# Nanobody changes against a TfoX/Sxy family protein

The target is a TfoX/Sxy family protein from Alphaproteobacteria.

Target sequence: MAPSADFLAFLKDQLRGLGHITTRRMFSGAGLYCDGLIFALILRDTLYFKVDDGNRQAYEAEGLEPFTYEARGRKVRIGAYWQVPERLFDDPDEMLDWARGALAAARRAPAKKKPRAKSKRASG

Starting nanobody, numbered sequentially along the chain: QVQLQESGGGLVQAGGSLRLSCAASGNLNNFDGVGWYRQAPGKEREFVAGILFEMPLEADSVKGRFTISRDNAKNTVYLQMNSLKPEDTAVYYCAAYDIDRPTTYWGQGTQVTVSS

Predicted starting complex, target first:
Amino acid sequence: MAPSADFLAFLKDQLRGLGHITTRRMFSGAGLYCDGLIFALILRDTLYFKVDDGNRQAYEAEGLEPFTYEARGRKVRIGAYWQVPERLFDDPDEMLDWARGALAAARRAPAKKKPRAKSKRASG
Amino acid sequence: QVQLQESGGGLVQAGGSLRLSCAASGNLNNFDGVGWYRQAPGKEREFVAGILFEMPLEADSVKGRFTISRDNAKNTVYLQMNSLKPEDTAVYYCAAYDIDRPTTYWGQGTQVTVSS
């Protein structure tokens, strides 16, 4: 199910302290961008923030996991995006703090130019 | 940049089948998402089916009838459309996403017309 316009507007409002937030629908998902830099994804009605070594420990302490789904007996994993704690939707200050961590991780990330071949390498 | 070229549209009777193809000039492995939207006259463009991060996704209105697949060797995405209904009549557009860029890449569209 694609995220509703009201949900996207809610997130943009909660996160406006981060900077200029834009959203972009991608099939039945969406991406959240700050100044043109992606820092969050909405996939299967779940919000994921960008994570690297700089903010991973907070997610691990909460028992949270990166986006993973199974299809055709295979795991598909996006290790750079982790589910957020559900409480953040009711705590705008904490939501913004976690989003700042995600944006910092996004700013540290190198530009991605290479083909995506992970499914082939995972089978070999 | 990538160019996307749809083919396989046409006129078909209700209950029939069509297979749409989207051939890319660039390597589709460079994109996080590839798939299909459609636009009927007087309506907004709507999602049909796509592959996002290798997840196949389908709009509720086409589940069980349409199947998306990708052939990386041919650099082509397919939409198999079965049990077609008149309300499937639309221009079908191929789309590709790179989540690190704000731009969506679109094809020019291919007309599908389903007669009752």

All structures and binding effects here are computed estimates, with no experimental test behind them.

## The CDR loops and the target's Phe27

With N30D/E54L/Y97N, the mutant ranks lower than its parent, the starting nanobody. In CDR3, Tyr97 lies against the target's Met26 and Phe27, whereas the smaller, polar Asn97 keeps only Phe27. CDR2 position 54 loses its backbone hydrogen bond to target Tyr69, though neighbouring Phe53 gains one. A new backbone bond from CDR1 Asp30 to target Lys113 apparently cannot compensate.

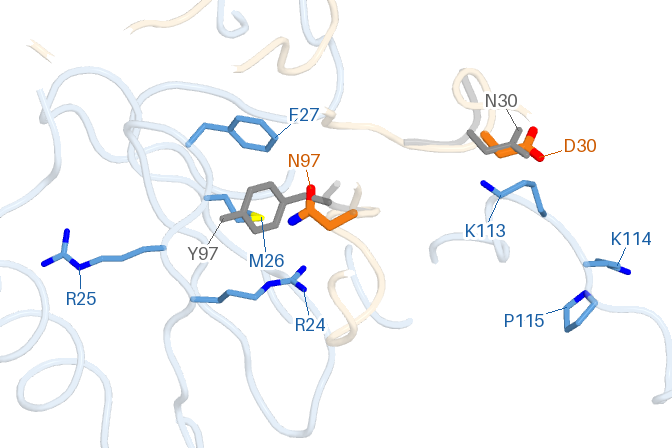
Y97N and N30D near the target's Met26, Phe27 and Lys113, with old side chains gray, new ones orange and target residues blue. These views use one predicted model apiece and draw its polar contacts as dashes; the description keeps to bonds found in a majority of the models.

Predicted binding is weaker for F53L/T104N. The CDR2 ring of Phe53 spans the target's Leu41 and Ile78, but leucine reaches only Ile78. The lost hydrophobic cover may outweigh the new hydrogen bond from CDR3 Asn104 to target Arg24.

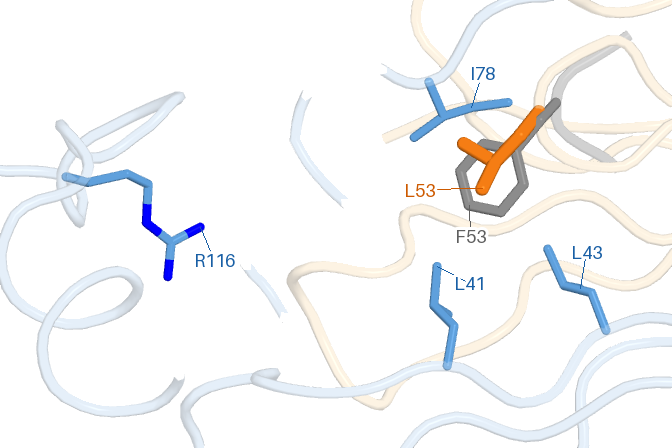
F53L beside the target's Leu41 and Ile78.

N30W/G50N/I51Y comes out far behind in the prediction. Trp30 rests on the target's Lys114 and Pro115, but in CDR2 Asn50 only grazes target Phe27 and Tyr51 finds no stable partner. The nanobody shifts, and its framework Tyr37 loses packing on Phe27 while its Phe53 leaves target Leu41.

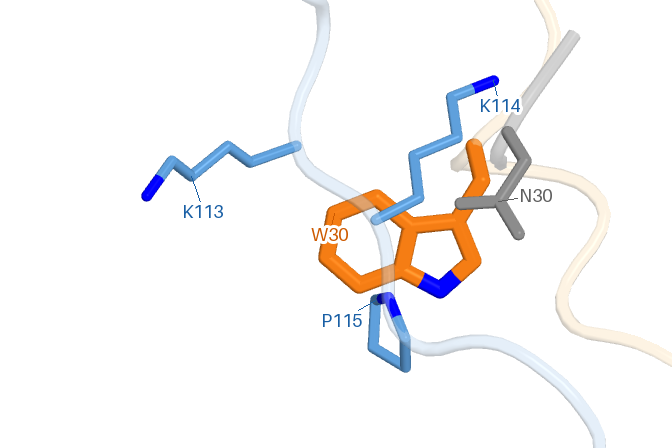
N30W beside the target's Lys114 and Pro115.

The modelled interface deteriorates sharply with G35L/L52I/R101F. No reliable pose emerges, so contacts cannot explain the result. In the parent, the nanobody's Gly35 and Leu52 both border target Phe27, and crowding there is one possibility.

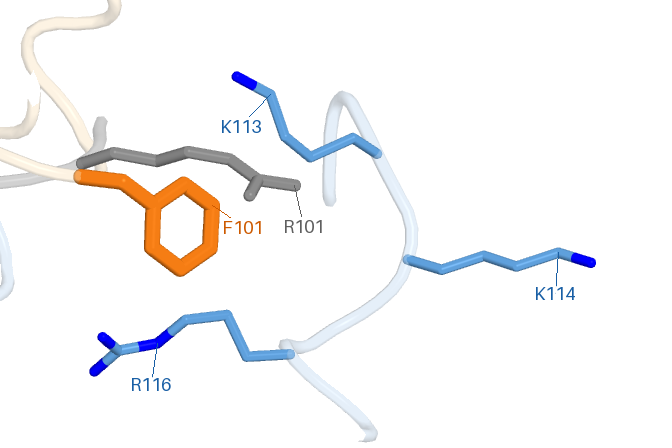
R101F with the target's Lys113, Lys114 and Arg116.

G50D/M55L/T104S ranks far lower. CDR2 Met55 contacts the target's Arg44, Phe67 and Tyr69, with a backbone bond to the last. In a shifted pose, Leu55 lacks that bond and lies against Tyr69, Ala71 and Val76. Asp50 brings a charge near the target's nonpolar Phe27, probably at a cost, while Ser104 hydrogen-bonds to target Arg24.

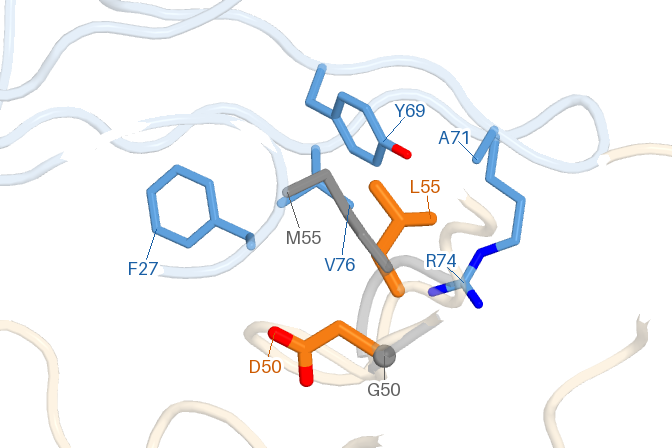
M55L and G50D near the target's Phe27, Tyr69, Ala71 and Val76, with the old binder laid onto the new pose.

With E54G/Y97L/R101Y, the modelled interface improves, and this mutant becomes the parent. Leu97 keeps tyrosine's contacts with target Met26 and Phe27, and Gly54 keeps the backbone bond to target Tyr69, which needs no side chain. Tyr101 trades a backbone bond to target Arg24 for packing on Lys113, removing a positive charge near a basic stretch. As the pose adjusts, the nanobody's Leu52 settles on Phe27 and its Phe53 backbone bonds to Tyr69. No single change can be credited.

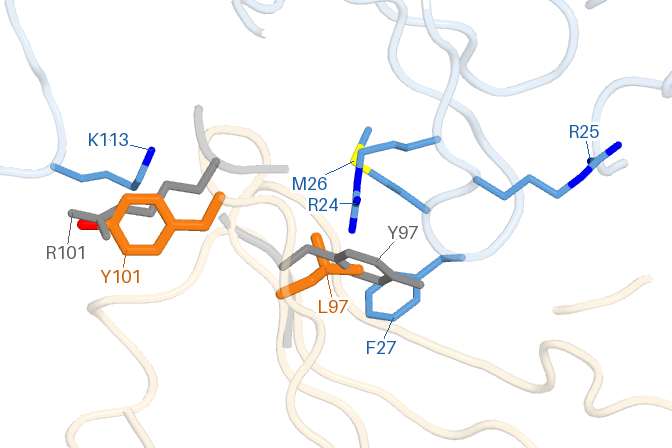
Y97L and R101Y with the target's Arg24, Met26, Phe27 and Lys113.

## The hydrophobic surface from Met26 to Tyr81

F53W/Y101E leaves predicted binding about the same, so the parent stays. Trp53 retains the target's Leu41 and Ile78 and extends to Phe67, Tyr69 and Tyr81. Glu101 gives up target Lys113 for a salt bridge to Arg116 and a backbone bond to Arg24. The wider ring seems to fit, but the extra contacts bring no net gain.

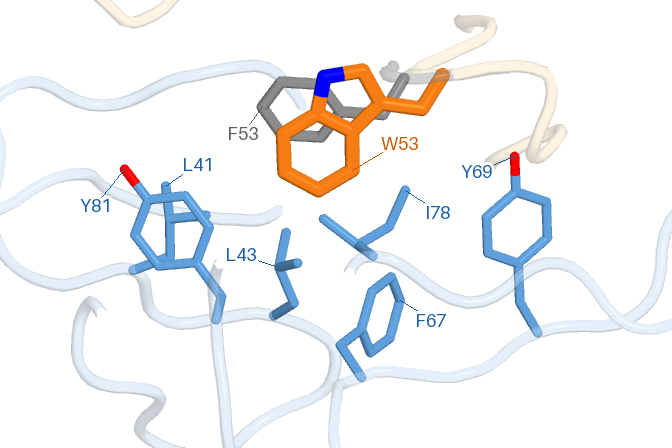
F53W among the target's Leu41, Phe67, Tyr69, Ile78 and Tyr81.

The modelled interaction gets much weaker with L97G/Y101P/P102L, all in CDR3. Glycine at 97 has no side chain to cover the target's Met26 and Phe27, a likely cost. In the shifted pose, Pro101 meets target Lys114, and Leu102 lies against target Arg24 and Tyr33 without proline's backbone bond to Arg24.

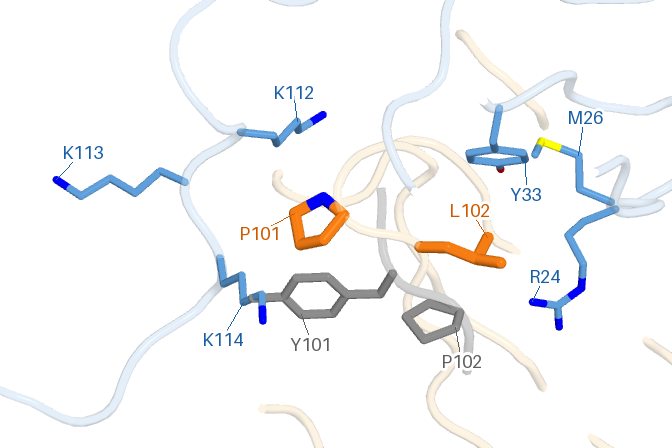
Y101P and P102L near the target's Arg24, Tyr33 and Lys114.

G35R/I99F/Y101V falls far behind in the prediction. Phe99 keeps isoleucine's contacts with target Met26 and Ile38 and adds Leu41, while Val101 exchanges target Lys113 for a backbone bond to Arg24. Arg35 reaches target Phe27 but puts a like charge beside Arg24. The nanobody's Tyr37 loses both its packing and its hydrogen bond to Phe27, suggesting that arginine displaces a useful anchor.

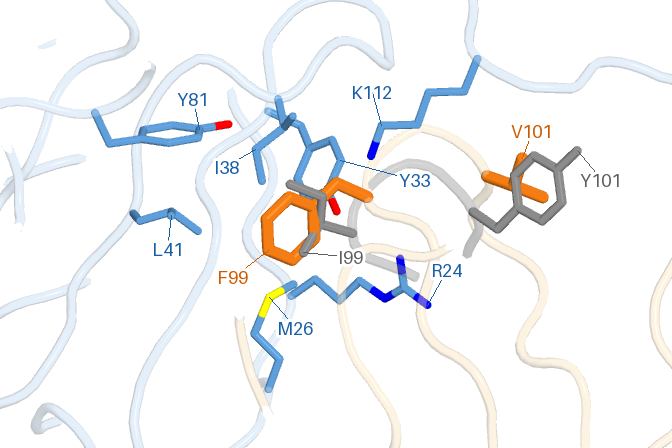
I99F and Y101V with the target's Arg24, Met26, Ile38 and Leu41.

For F53Y/L57Y/L97I, predicted binding is much weaker. Tyr53 still covers the target's Leu41 and Ile78 and adds Tyr81, but loses the backbone bond to Tyr69. CDR2 Tyr57 leans on target Arg44, and Ile97 keeps leucine's partners. The contacts do not readily explain so large a drop.

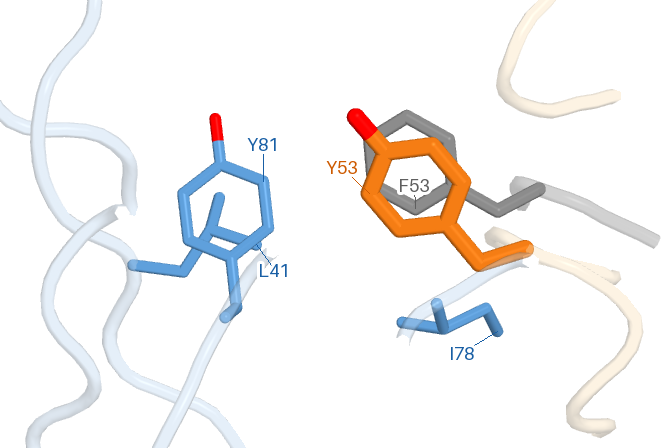
F53Y beside the target's Leu41, Ile78 and Tyr81.

L57R/I99T/P102L ranks much lower. Arg57 touches target Ser28 but sits close to Arg44, where like charges may repel. Thr99 preserves isoleucine's contacts, though with a smaller, more polar side chain against the target's Met26 and Ile38. Leu102 adds packing on target Tyr33, and the pose shifts.

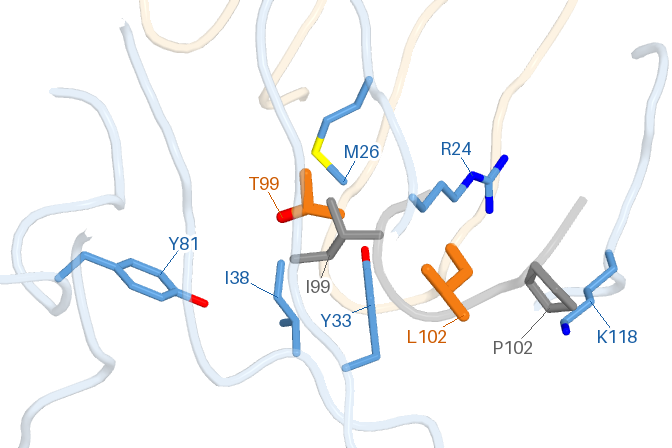
I99T and P102L near the target's Arg24, Met26, Tyr33 and Ile38.

With I99L/T104D, the prediction is essentially level and the parent is retained. Leu99 keeps the target's Met26 and Ile38 and the backbone bond to Tyr33, and also reaches Leu41. Asp104 forms a salt bridge with target Arg24, which may barely repay the cost of taking both charges partly out of water.

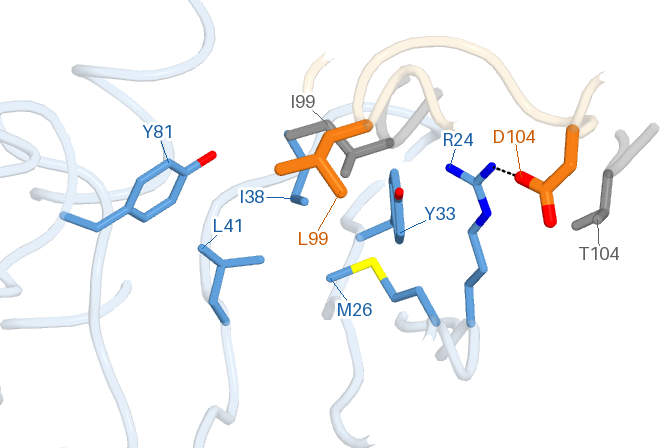
I99L and T104D with the target's Arg24, Met26, Ile38 and Leu41.

The modelled interface deteriorates with V34L/G54I/L97M. Met97 has the same partners as leucine, and CDR1 Leu34 remains at the fringe of target Phe27. Ile54 gains target Val76, but the nanobody's Phe53 loses its backbone bond to target Tyr69. A branched residue may deny CDR2 a shape that glycine allows.

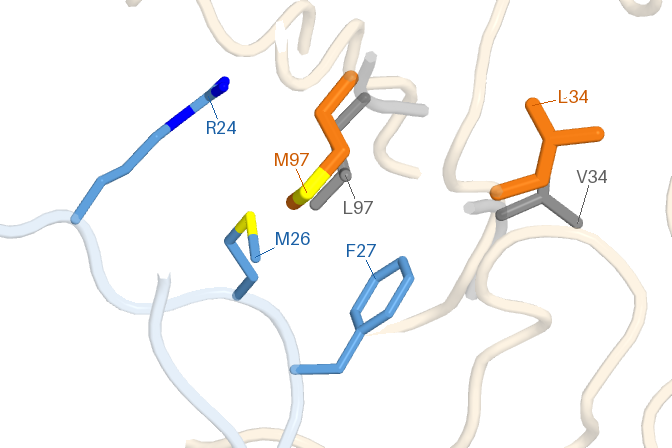
L97M and V34L near the target's Met26 and Phe27.

F53D/L57E/T103Y makes the modelled interaction far weaker. Asp53 abandons the packing on target Leu41 and Ile78 and the bond to Tyr69, and a small charged group is probably a poor match for that hydrophobic patch. The shifted pose gains hydrogen bonds from Glu57 to target Ser28 and packing of CDR3 Tyr103 on target Pro115 and Arg121, without making up the loss.

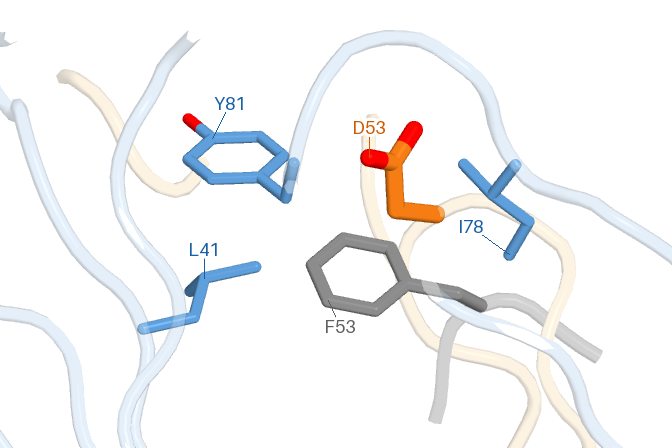
F53D with the target's Leu41, Ile78 and Tyr81.

## Around the target's Arg24 to Ser28

L52S/P56A/A95L comes out far behind in the prediction. Ser52 hydrogen-bonds to the target's Met26 backbone, Ala56 loses proline's light touch on target Arg44, and Leu95 presses on target Phe27. The pose moves, breaking the framework's Tyr37 bond to Phe27 and Phe47 contact with target Ser28, and pulling Phe53 off target Leu41. The new contacts seem to cost more useful ones.

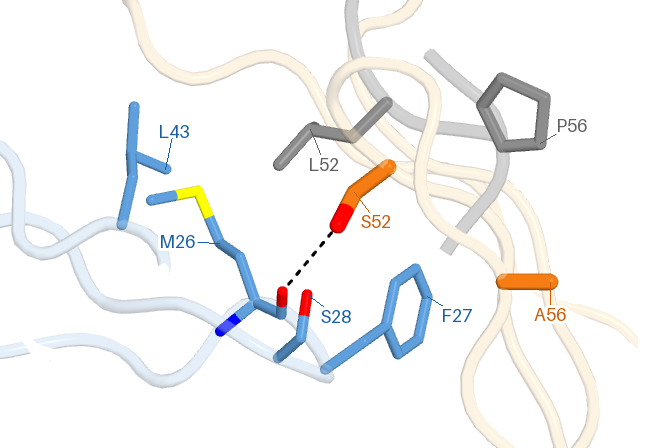
L52S and P56A near the target's Met26, Phe27 and Ser28.

N30S/G35P/A59G ranks lower. Nanobody positions 30 and 59 make no lasting target contact before or after. Pro35 lies against target Phe27, which glycine only brushes, but the nanobody's Phe53 loses target Leu41. Every replacement of Gly35 so far accompanies a loss, hinting that this spot needs to stay small.

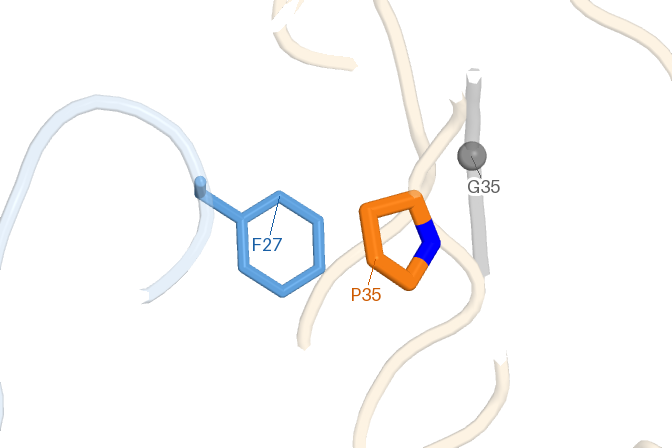
G35P beside the target's Phe27.

Predicted binding is weaker with L57N/T104L. Asn57 hydrogen-bonds to target Ser28, where leucine makes only glancing contact, and Leu104 finds no steady partner. The backbone bond from the nanobody's Phe53 to target Tyr69 disappears. As with Glu57, a bond to Ser28 brings no overall benefit.

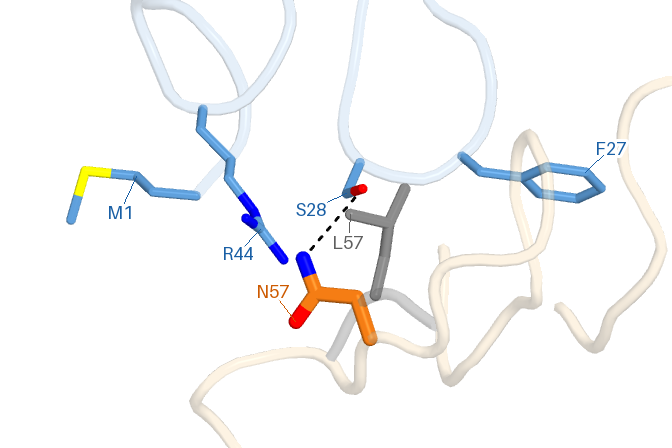
L57N near the target's Phe27, Ser28 and Arg44.

G33F/V34I ranks about level, leaving the parent in place. CDR1 Phe33 adds a ring against target Phe27, while Ile34 makes no lasting contact. In the shifted pose the nanobody's Leu57 and Ile99 also reach Phe27, but its Tyr37 and Leu97 lose their packing there, so gains and losses may cancel.

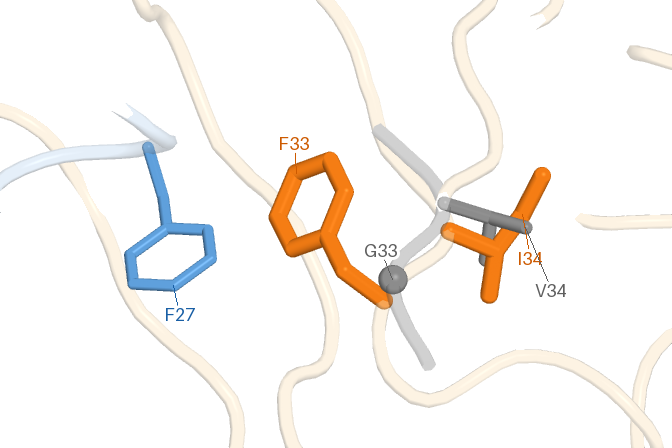
G33F and V34I beside the target's Phe27.

With P102Y/T104F, the modelled interaction gets stronger, and both changes are kept. Pro102 offers only a backbone bond to target Arg24, whereas Tyr102 spreads over Arg24, Arg25, Met26 and Tyr33 and hydrogen-bonds to the Arg25 backbone. Phe104 packs against target Phe27, where threonine only skims Arg24. The pose adjusts, bringing Leu57 onto target Phe27, Tyr101 onto target Gly36, and the Asp100 backbone into a bond with that of target Ile38. Flat rings probably suit this broad surface, though their separate contributions are unresolved.

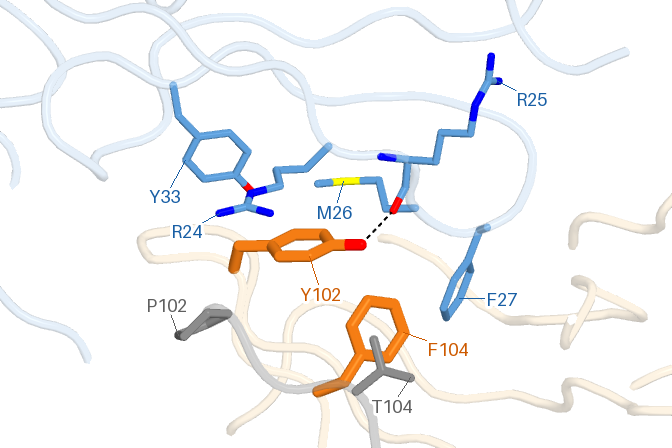
P102Y and T104F with the target's Arg24, Arg25, Met26, Phe27 and Tyr33.

## What the target wants from a binder

The best design carries E54G/Y97L/R101Y/P102Y/T104F. It ranks far higher than the starting nanobody, and its modelled interface is confident.

Final sequence: QVQLQESGGGLVQAGGSLRLSCAASGNLNNFDGVGWYRQAPGKEREFVAGILFGMPLEADSVKGRFTISRDNAKNTVYLQMNSLKPEDTAVYYCAALDIDYYTFYWGQGTQVTVSS

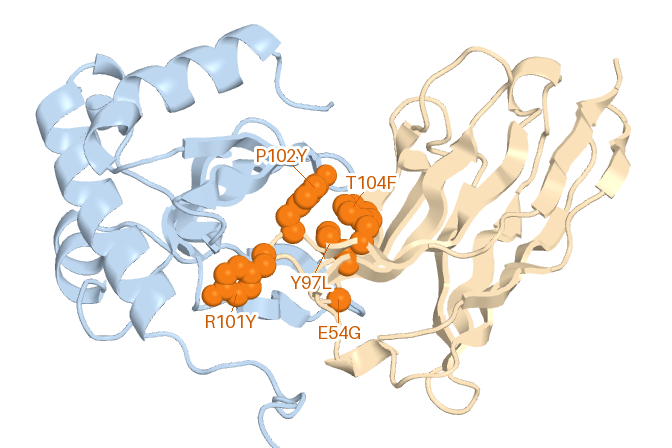
The final complex, with the target pale blue, the binder pale orange and side chains that differ from the start as orange spheres.

The predictions favor hydrophobic and aromatic side chains around the target's Phe27, supplied by the nanobody's Tyr37, Phe47, Leu52, Leu57, Leu97 and Phe104. Tyr37 also bonds to the Phe27 backbone, and Leu97 covers target Met26.

In CDR2, they favor phenylalanine, or perhaps tryptophan, at 53 over the target's Leu41 and Ile78, with Met55 against its Phe67 and Tyr69. Backbone bonds from both positions hold Tyr69, and glycine suits position 54 between them.

In CDR3, they favor isoleucine or leucine at 99 against the target's Met26 and Ile38, Tyr101 against Gly36 and Leu37, and Tyr102 across Arg24 to Met26 and Tyr33.

Because every mutant combines changes, the cautions are inferences. The predictions disfavor larger residues at nanobody positions 35 and 50, small or polar ones at 53 and 97, and positive charges beside the target's Arg24 or Arg44. Added salt bridges, bonds to target Ser28 and contacts with the target's basic tail do not reliably help, especially when packing on Phe27 or Leu41 is lost.